# Nanobody variants against holo-[acyl-carrier-protein] synthase

This site on an alphaproteobacterial holo-[acyl-carrier-protein] synthase posed a mixed chemical problem. Its strands and adjoining helices and loops placed aliphatic side chains among charged ones, so a binder had to cover nonpolar surface while compensating polar groups for the water they lost.

Target sequence: MIVGLGSDLIDIRRVEKTIARFGERFTERCFTEVERLKSDGRKARGASYAKRFAAKEACAKALGTGIARGVFWHEMGVVNLPGGKPTMELTGAAAVHLAALIPAGMEARIHLTITDDYPLAQAFVIIEAV

Starting nanobody: QVQLVESGGGLVQAGGSLRLSCAASGRTSSLKAMAWFRRAPGKEREFVAAILLIIRSTYYTDSVKGRFTISRDHAKNTVSLQMNSLRPEDTAVYYCAASEGADLTEEEFDSWGQGTRVTVSA

Structure prediction before any mutation:
């Protein structure tokens, strides 16, 4: 049963400019350690951060909550499934909102796809109750 | 440090069922994921099932979907693997693993149990 859907499209250049201006203040505030380790190890570092930022926006839309300043960014982390496919881990308030969408006796499953075609990055999130 | 102890392995005929359990002790409040891996004789260890502990999302390798169920007993700090419709190719040593990160790739798991043997006879 689908209980949430969200998408987001972002300009990688905007994320690159934000990183250039604020550096670790931006990346540490908005991204998990896992996300930073993955992104900082890539030549296309800005594109990697942009895809993950789009994933957080898409996830917030799928939850139906929007983003409160600083509260949800770090709570919605892109992680990898075995084989390398991405998904989301939620913590804190984001996890509470997710639990509210899931009927009693069911489990959450988050489907995420991310892609980029410079200068655009895109994410789609589907929240499934199973 | 987290210590993981598996139980529930054994010998079963094809089509049968087993329930594996993994008890976590020590500094368990930092764990974000737990998983089951298996190693068949002469093969590399492979992923079987995982659970993200906060949101309780579950993931399975294709060959066990619909037959195996991973679950968490929150009160007992345990994760279980219910294995139904067992096949001879499920014969392996099954390992419990845990991670303080939520990344589910094998190299990201920090803690491992000693393993429990499952043998499925034809």
């Amino acid at each position: 049963m689908i209980v949430g859907l969200g998408s987001d499209l972002i300009d990688i250049r905007r994320v690159e400019k934000t990183i250039a201006r604020f550096g670790e203040r931006f990346t540490e505030r908005c991204f998990t350690e896992v996300e930073r380790l993955k992104s900082d190890g890539r030549k296309a570092r800005g594109a990697s951060y942009a895809k993950r930022f789009a994933a957080k926006e898409a996830c917030a839309k799928a939850l139906g909550t929007g983003i409160a300043r600083g509260v949800f960014w770090h709570e919605m982390g892109v992680v990898n499934l075995p084989g390398g496919k991405p998904t989301m881990e939620l913590t804190g308030a984001a996890a509470v909102h997710l639990a509210a969408l899931i009927p009693a006796g069911m489990e959450a499953r988050i489907h995420l796809t991310i892609t980029d075609d410079y200068p655009l990055a895109q994410a789609f999130v589907i929240i499934e109750a199973v | 440090q987290v210590q993981l102890v598996e139980s529930g392995g054994g010998l079963v005929q094809a089509g049968g069922s087993l329930r594996l359990s993994c008890a976590a002790s020590g500094r368990t409040s930092s764990l974000k994921a737990m998983a089951w891996f298996r190693r068949a004789p002469g093969k590399e260890r492979e992923f079987v099932a995982a659970i993200l502990l906060i949101i309780r999302s579950t993931y399975y390798t294709d060959s066990v979907k619909g037959r195996f169920t991973i679950s968490r007993d929150h009160a007992k700090n345990t994760v279980s693997l219910q294995m139904n419709s067992l096949r001879p190719e499920d014969t392996a040593v099954y390992y419990c693993a845990a991670s303080e990160g939520a990344d589910l790739t094998e190299e990201e798991f920090d803690s491992w149990g000693q393993g429990t043997r499952v043998t499925v006879s034809a």

All structures were computed, and each change in binding reflects how a structure prediction model rated the interface, not a measurement. Residues are numbered sequentially along each chain rather than by an antibody scheme, and every mutation was in the nanobody.

## S57->T

S57 in CDR2, which hydrogen-bonded to the backbone of target A108, became threonine. The variant scored below the starting design and could not be placed confidently on the target. Threonine keeps the hydroxyl, so its added methyl group may have been hard to fit against the target strand.

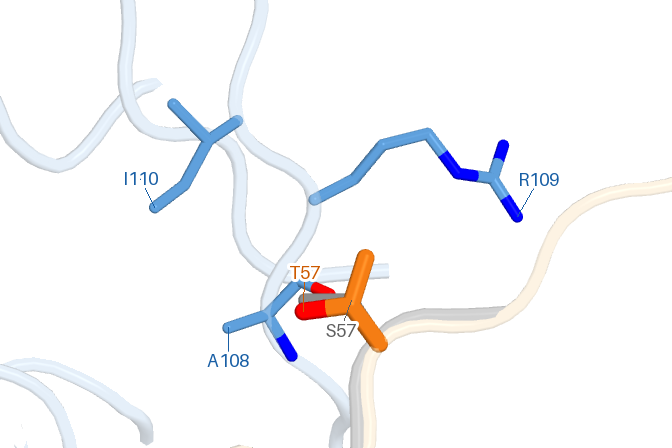
S57->T overlaid on the earlier pose, with the old side chain gray, the new one orange, and target A108, R109 and I110 blue. Throughout, dashed lines are the polar contacts of just the one model drawn; the description keeps to bonds found in a majority of the models.

## L104->P

Proline replaced L104 of CDR3, which touched target L81 and P82 and shared a backbone-to-backbone hydrogen bond with target N80. Predicted affinity was lower than for the start, and no reliable pose emerged. Proline lacks an amide hydrogen and restricts the backbone, either of which could have disrupted the pairing with N80.

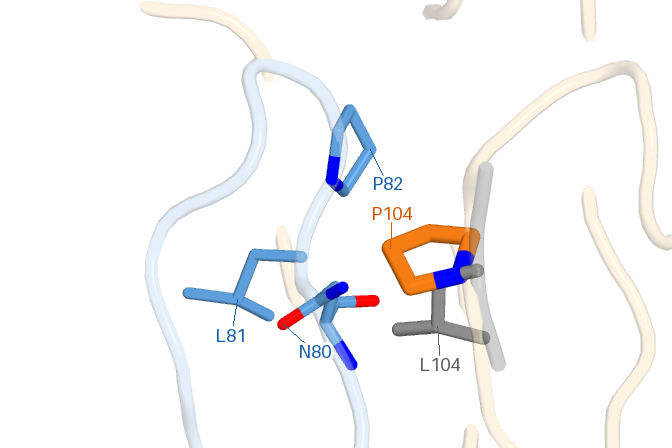
L104->P overlaid on the earlier pose beside target N80, L81 and P82.

## T58->E

T58 in CDR2 made a hydrogen bond to target E107 and a backbone hydrogen bond to target R109. With glutamate there, the design scored below the start. Its binding geometry was uncertain, but a longer, negative side chain next to E107 was plausibly unfavorable.

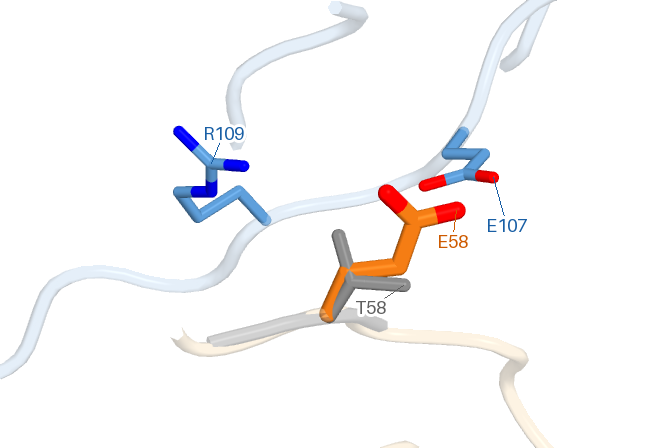
T58->E superimposed on the earlier pose, with target E107 and R109.

## Y59->F

This mutation removed the hydroxyl of CDR2 residue Y59, which lay against target L81 and hydrogen-bonded to target T87. Predicted affinity fell, leaving the start as the best design so far. The hydroxyl appeared useful, although without a dependable pose the loss could not be assigned to the T87 bond.

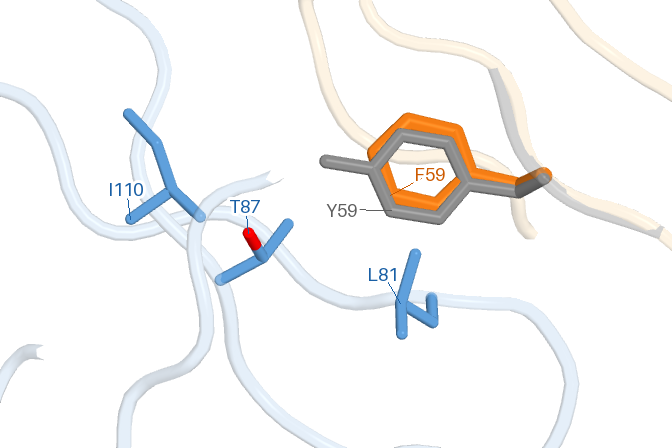
Y59->F overlaid on the earlier pose near target L81, T87 and I110.

## K32->R

K32 in CDR1, which only grazed target E89, was changed to arginine. The variant scored above the start and was carried forward. R32 formed a salt bridge with E89, probably because its longer side chain and broad guanidinium group reached the carboxylate more easily. The gain came even though binder T58 lost its hydrogen bond to target E107 and binder D103 lost a salt bridge with target K38.

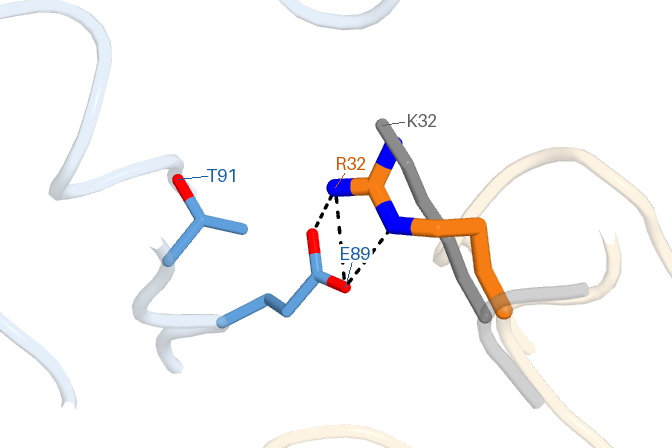
K32->R with target E89 and T91.

## L52->F

In the R32 design, phenylalanine replaced CDR2 residue L52, which rested on target E89. Predicted affinity was higher, and this became the best design so far. F52 kept the E89 contact and also reached target V79 and T87, suggesting that the ring covered the strand surface more fully. Elsewhere, binder T58 settled against target E107, regaining its hydrogen bond and adding a backbone one.

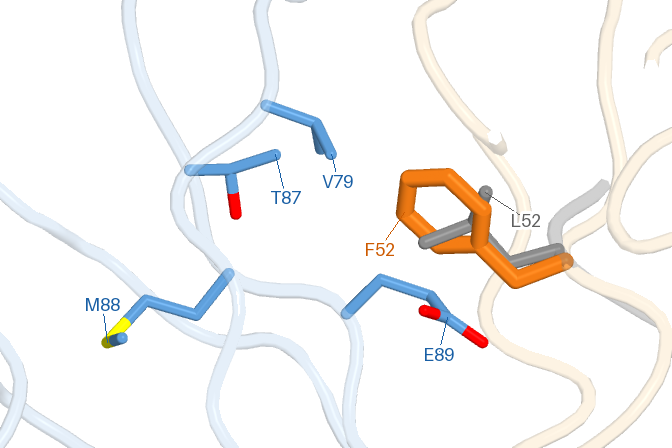
L52->F with target V79, T87, M88 and E89.

## A102->S

A102 in CDR3, in contact with target E89, became serine. This variant scored far below the R32/F52 design and yielded no trustworthy pose. The added hydroxyl may have been crowded, or shielded from water without a bonding partner.

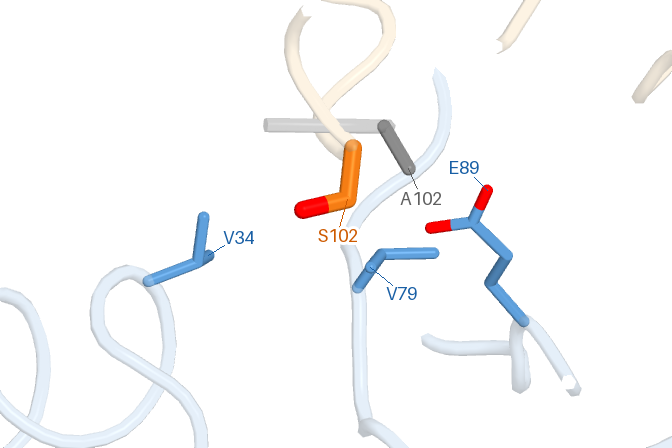
A102->S near target V34, V79 and E89.

## T58->E in the R32/F52 design

Glutamate was again substituted for T58, which now lay against target E107 and held it through hydrogen bonds, including a backbone one. Predicted affinity was far lower than for the best design so far. The complex was not confidently modelled, but added length and charge repulsion at E107 remained likely causes.

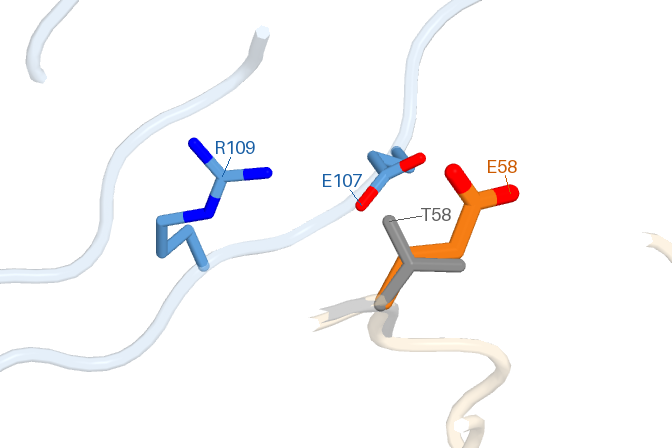
T58->E overlaid on the R32/F52 pose beside target E107 and R109.

## R56->K

Lysine replaced R56, a CDR2 residue in marginal contact with target E107. The variant scored above the R32/F52 design, and K56 was retained. The lysine was just as peripheral to E107, so its own contacts did not explain the gain. Binder Y59 newly touched target R109, which may indicate a small adjustment of the loop.

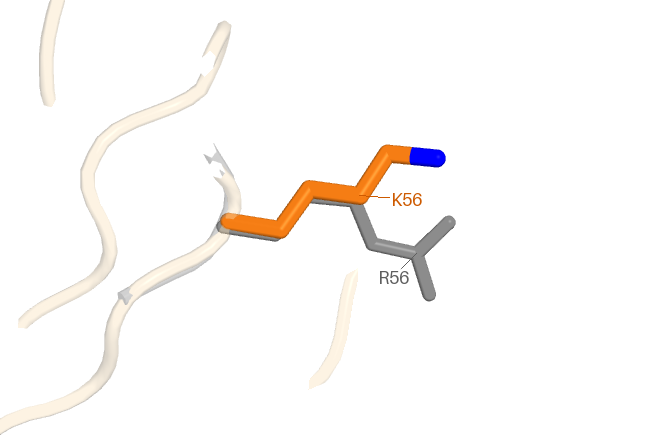
R56->K, with no target residue near enough to be drawn.

## D103->T

In the R32/F52/K56 design, D103 of CDR3 contacted target V34, V79 and N80 and hydrogen-bonded to the N80 backbone. Changing it to threonine gave a far lower predicted affinity, with no reliable placement. A neutral, branched side chain presumably could not reproduce the carboxylate's bonding geometry.

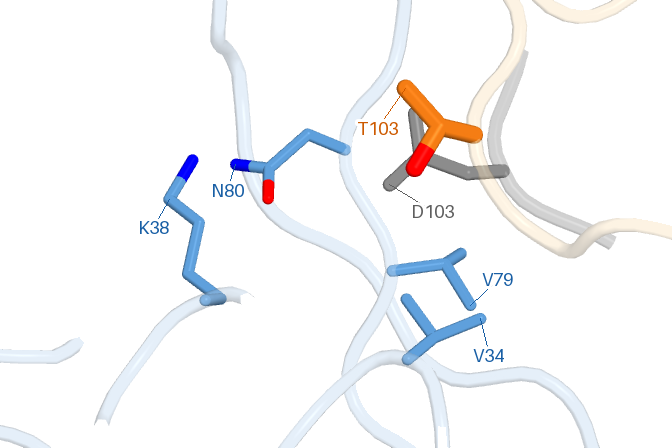
D103->T among target V34, K38, V79 and N80.

## Y59->F in the R32/F52/K56 design

Phenylalanine again replaced Y59, which now leaned on target L81 and R109 without the earlier bond to T87. The variant scored far below the best design so far, and its pose was uncertain. Tyrosine was therefore preferred with or without that bond, and the contacts did not reveal why.

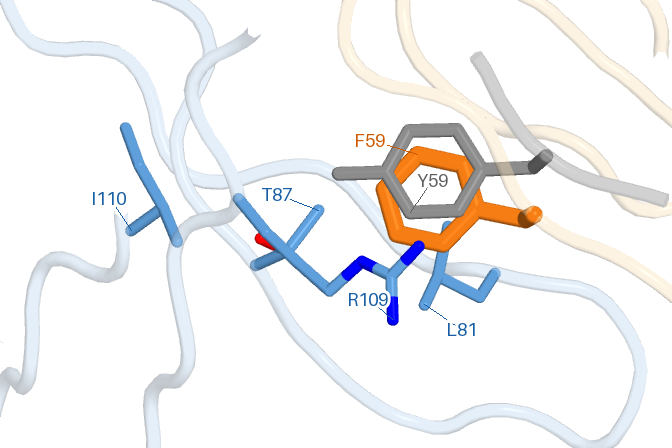
Y59->F with target L81, T87, R109 and I110.

## I55->V

I55 in CDR2, which sat against target L90, A95 and L98, was shortened to valine. Predicted affinity dropped far below that of the best design so far. No confident complex was obtained, but the missing carbon may have left this hydrophobic patch underfilled.

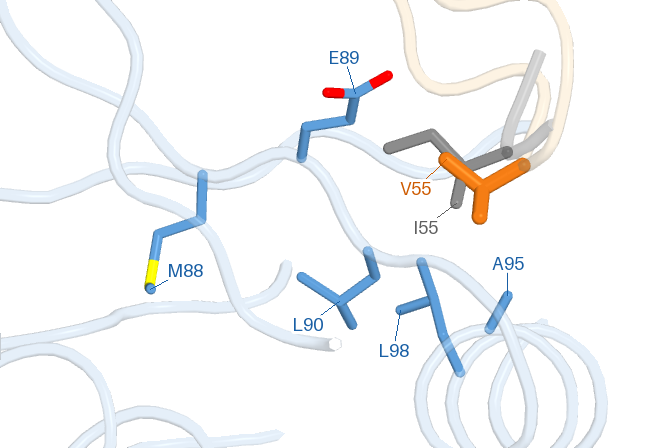
I55->V with target M88, E89, L90, A95 and L98.

## S57->R

Arginine took the place of S57, still hydrogen-bonded to the backbone of target A108. The result scored far below the best design so far and lacked a dependable pose. Together with the threonine variant, this suggested that there was room for little more than serine.

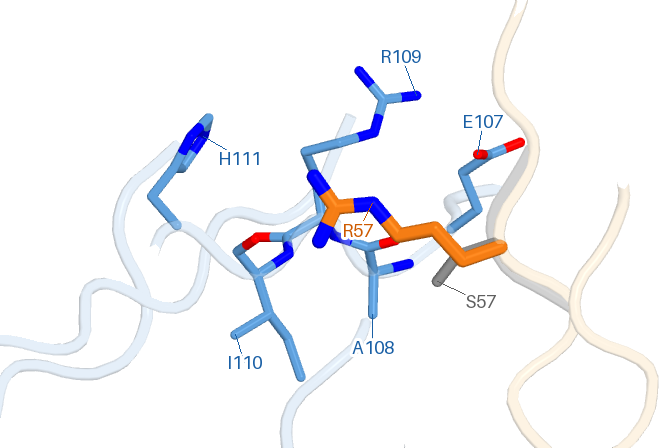
S57->R overlaid on the earlier pose along target E107 to H111.

## T58->N

T58 was next changed to asparagine, having kept its contacts with target E107 and recovered its backbone hydrogen bond to target R109. Predicted affinity was far lower, and the binding mode was unresolved. Because asparagine is neutral, repulsion could not account for every loss at this position. Threonine's compact, branched shape probably helped align both its hydroxyl and its backbone with the target strand.

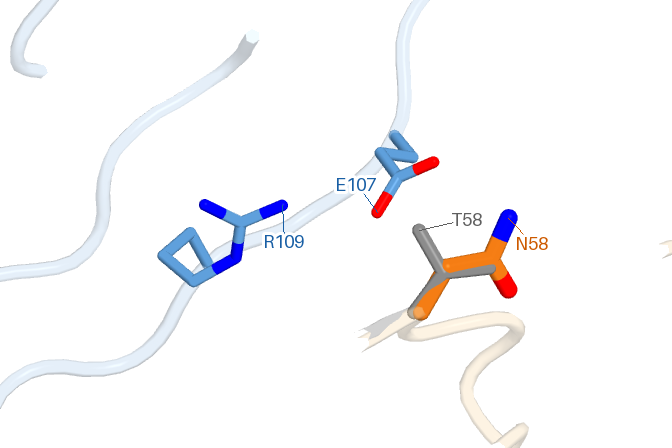
T58->N superimposed on the earlier pose near target E107 and R109.

## A102->F

A102, still resting on target E89, was enlarged to phenylalanine. The variant scored far below the best design so far and could not be positioned reliably. Since a polar and a nonpolar enlargement both lost ground, limited space was the simplest interpretation.

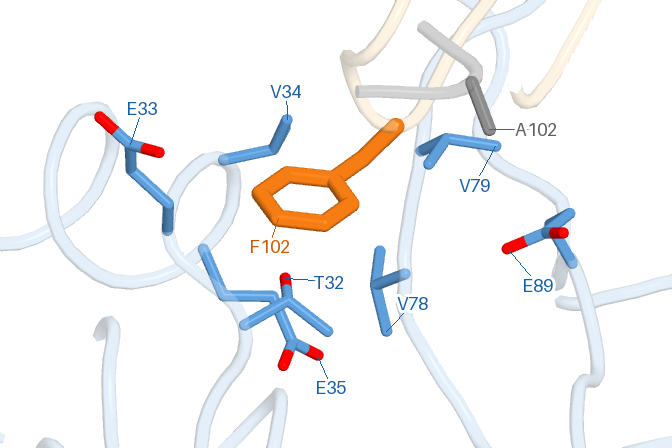
A102->F with target T32 to E35, V78, V79 and E89.

## I54->S

Serine replaced I54 of CDR2, which covered target T91. Relative to the best design so far, predicted affinity was far lower. S54 formed a hydrogen bond to the backbone of target L90, but the T91 contact disappeared, as did that between binder Y59 and target R109. The new bond apparently did not repay the lost packing.

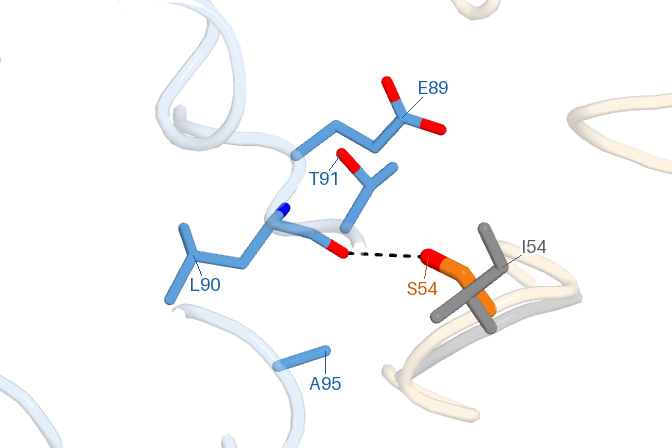
I54->S with target E89, L90, T91 and A95.

## F52->L

F52, spanning target V79, T87 and E89, was returned to leucine. This variant scored far below the best design so far. L52 touched only E89, while binder Y59 and D103 lost their contacts with target R109 and V79, respectively. The ring thus seemed to support other parts of the interface as well as its own.

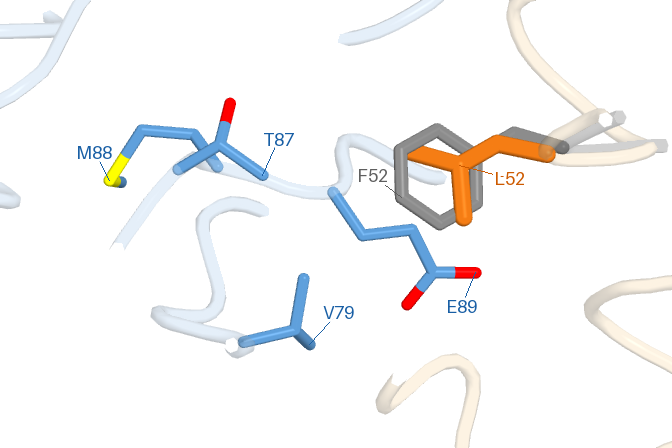
F52->L beside target V79, T87, M88 and E89.

## K32->R/L52->F/R56->K

The best design overall carried K32->R/L52->F/R56->K. Its predicted affinity was far higher than that of the start, and its interface was modelled with confidence.

Final nanobody: QVQLVESGGGLVQAGGSLRLSCAASGRTSSLRAMAWFRRAPGKEREFVAAIFLIIKSTYYTDSVKGRFTISRDHAKNTVSLQMNSLRPEDTAVYYCAASEGADLTEEEFDSWGQGTRVTVSA

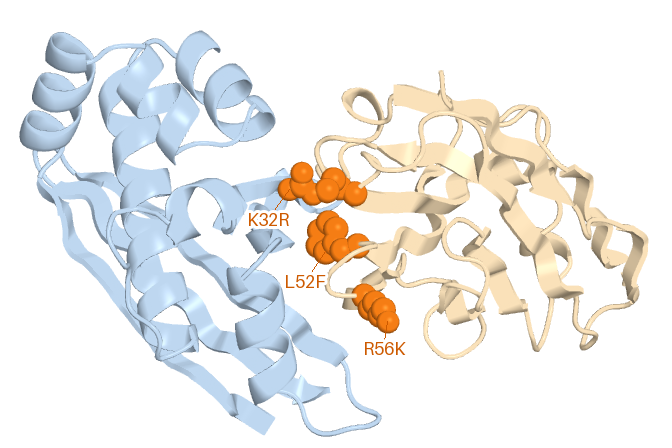
The final complex, with the target pale blue, the binder pale orange and the side chains that differ from the start as orange spheres.

The predictions favored a binder that met target E89 with an arginine at position 32 and covered the adjacent target V79 and T87 with an aromatic ring at 52. They also favored isoleucine at 54 against target T91, and at 55 against target L90, A95 and L98. Along the target's E107 to R109 strand, the compact hydroxyl residues S57 and T58 supplied hydrogen bonds, with tyrosine preferred at 59 and, for unclear reasons, lysine over arginine at 56. In CDR3, a small A102 accompanied D103 and L104, which both bonded to the backbone of target N80. Framework F47 touched target P82 but was never varied.

The changes to avoid, by these predictions, were larger side chains at 57 or 102, glutamate or asparagine at 58, smaller ones at 52, 54 or 55, removal of the Y59 hydroxyl, threonine at 103 and proline at 104.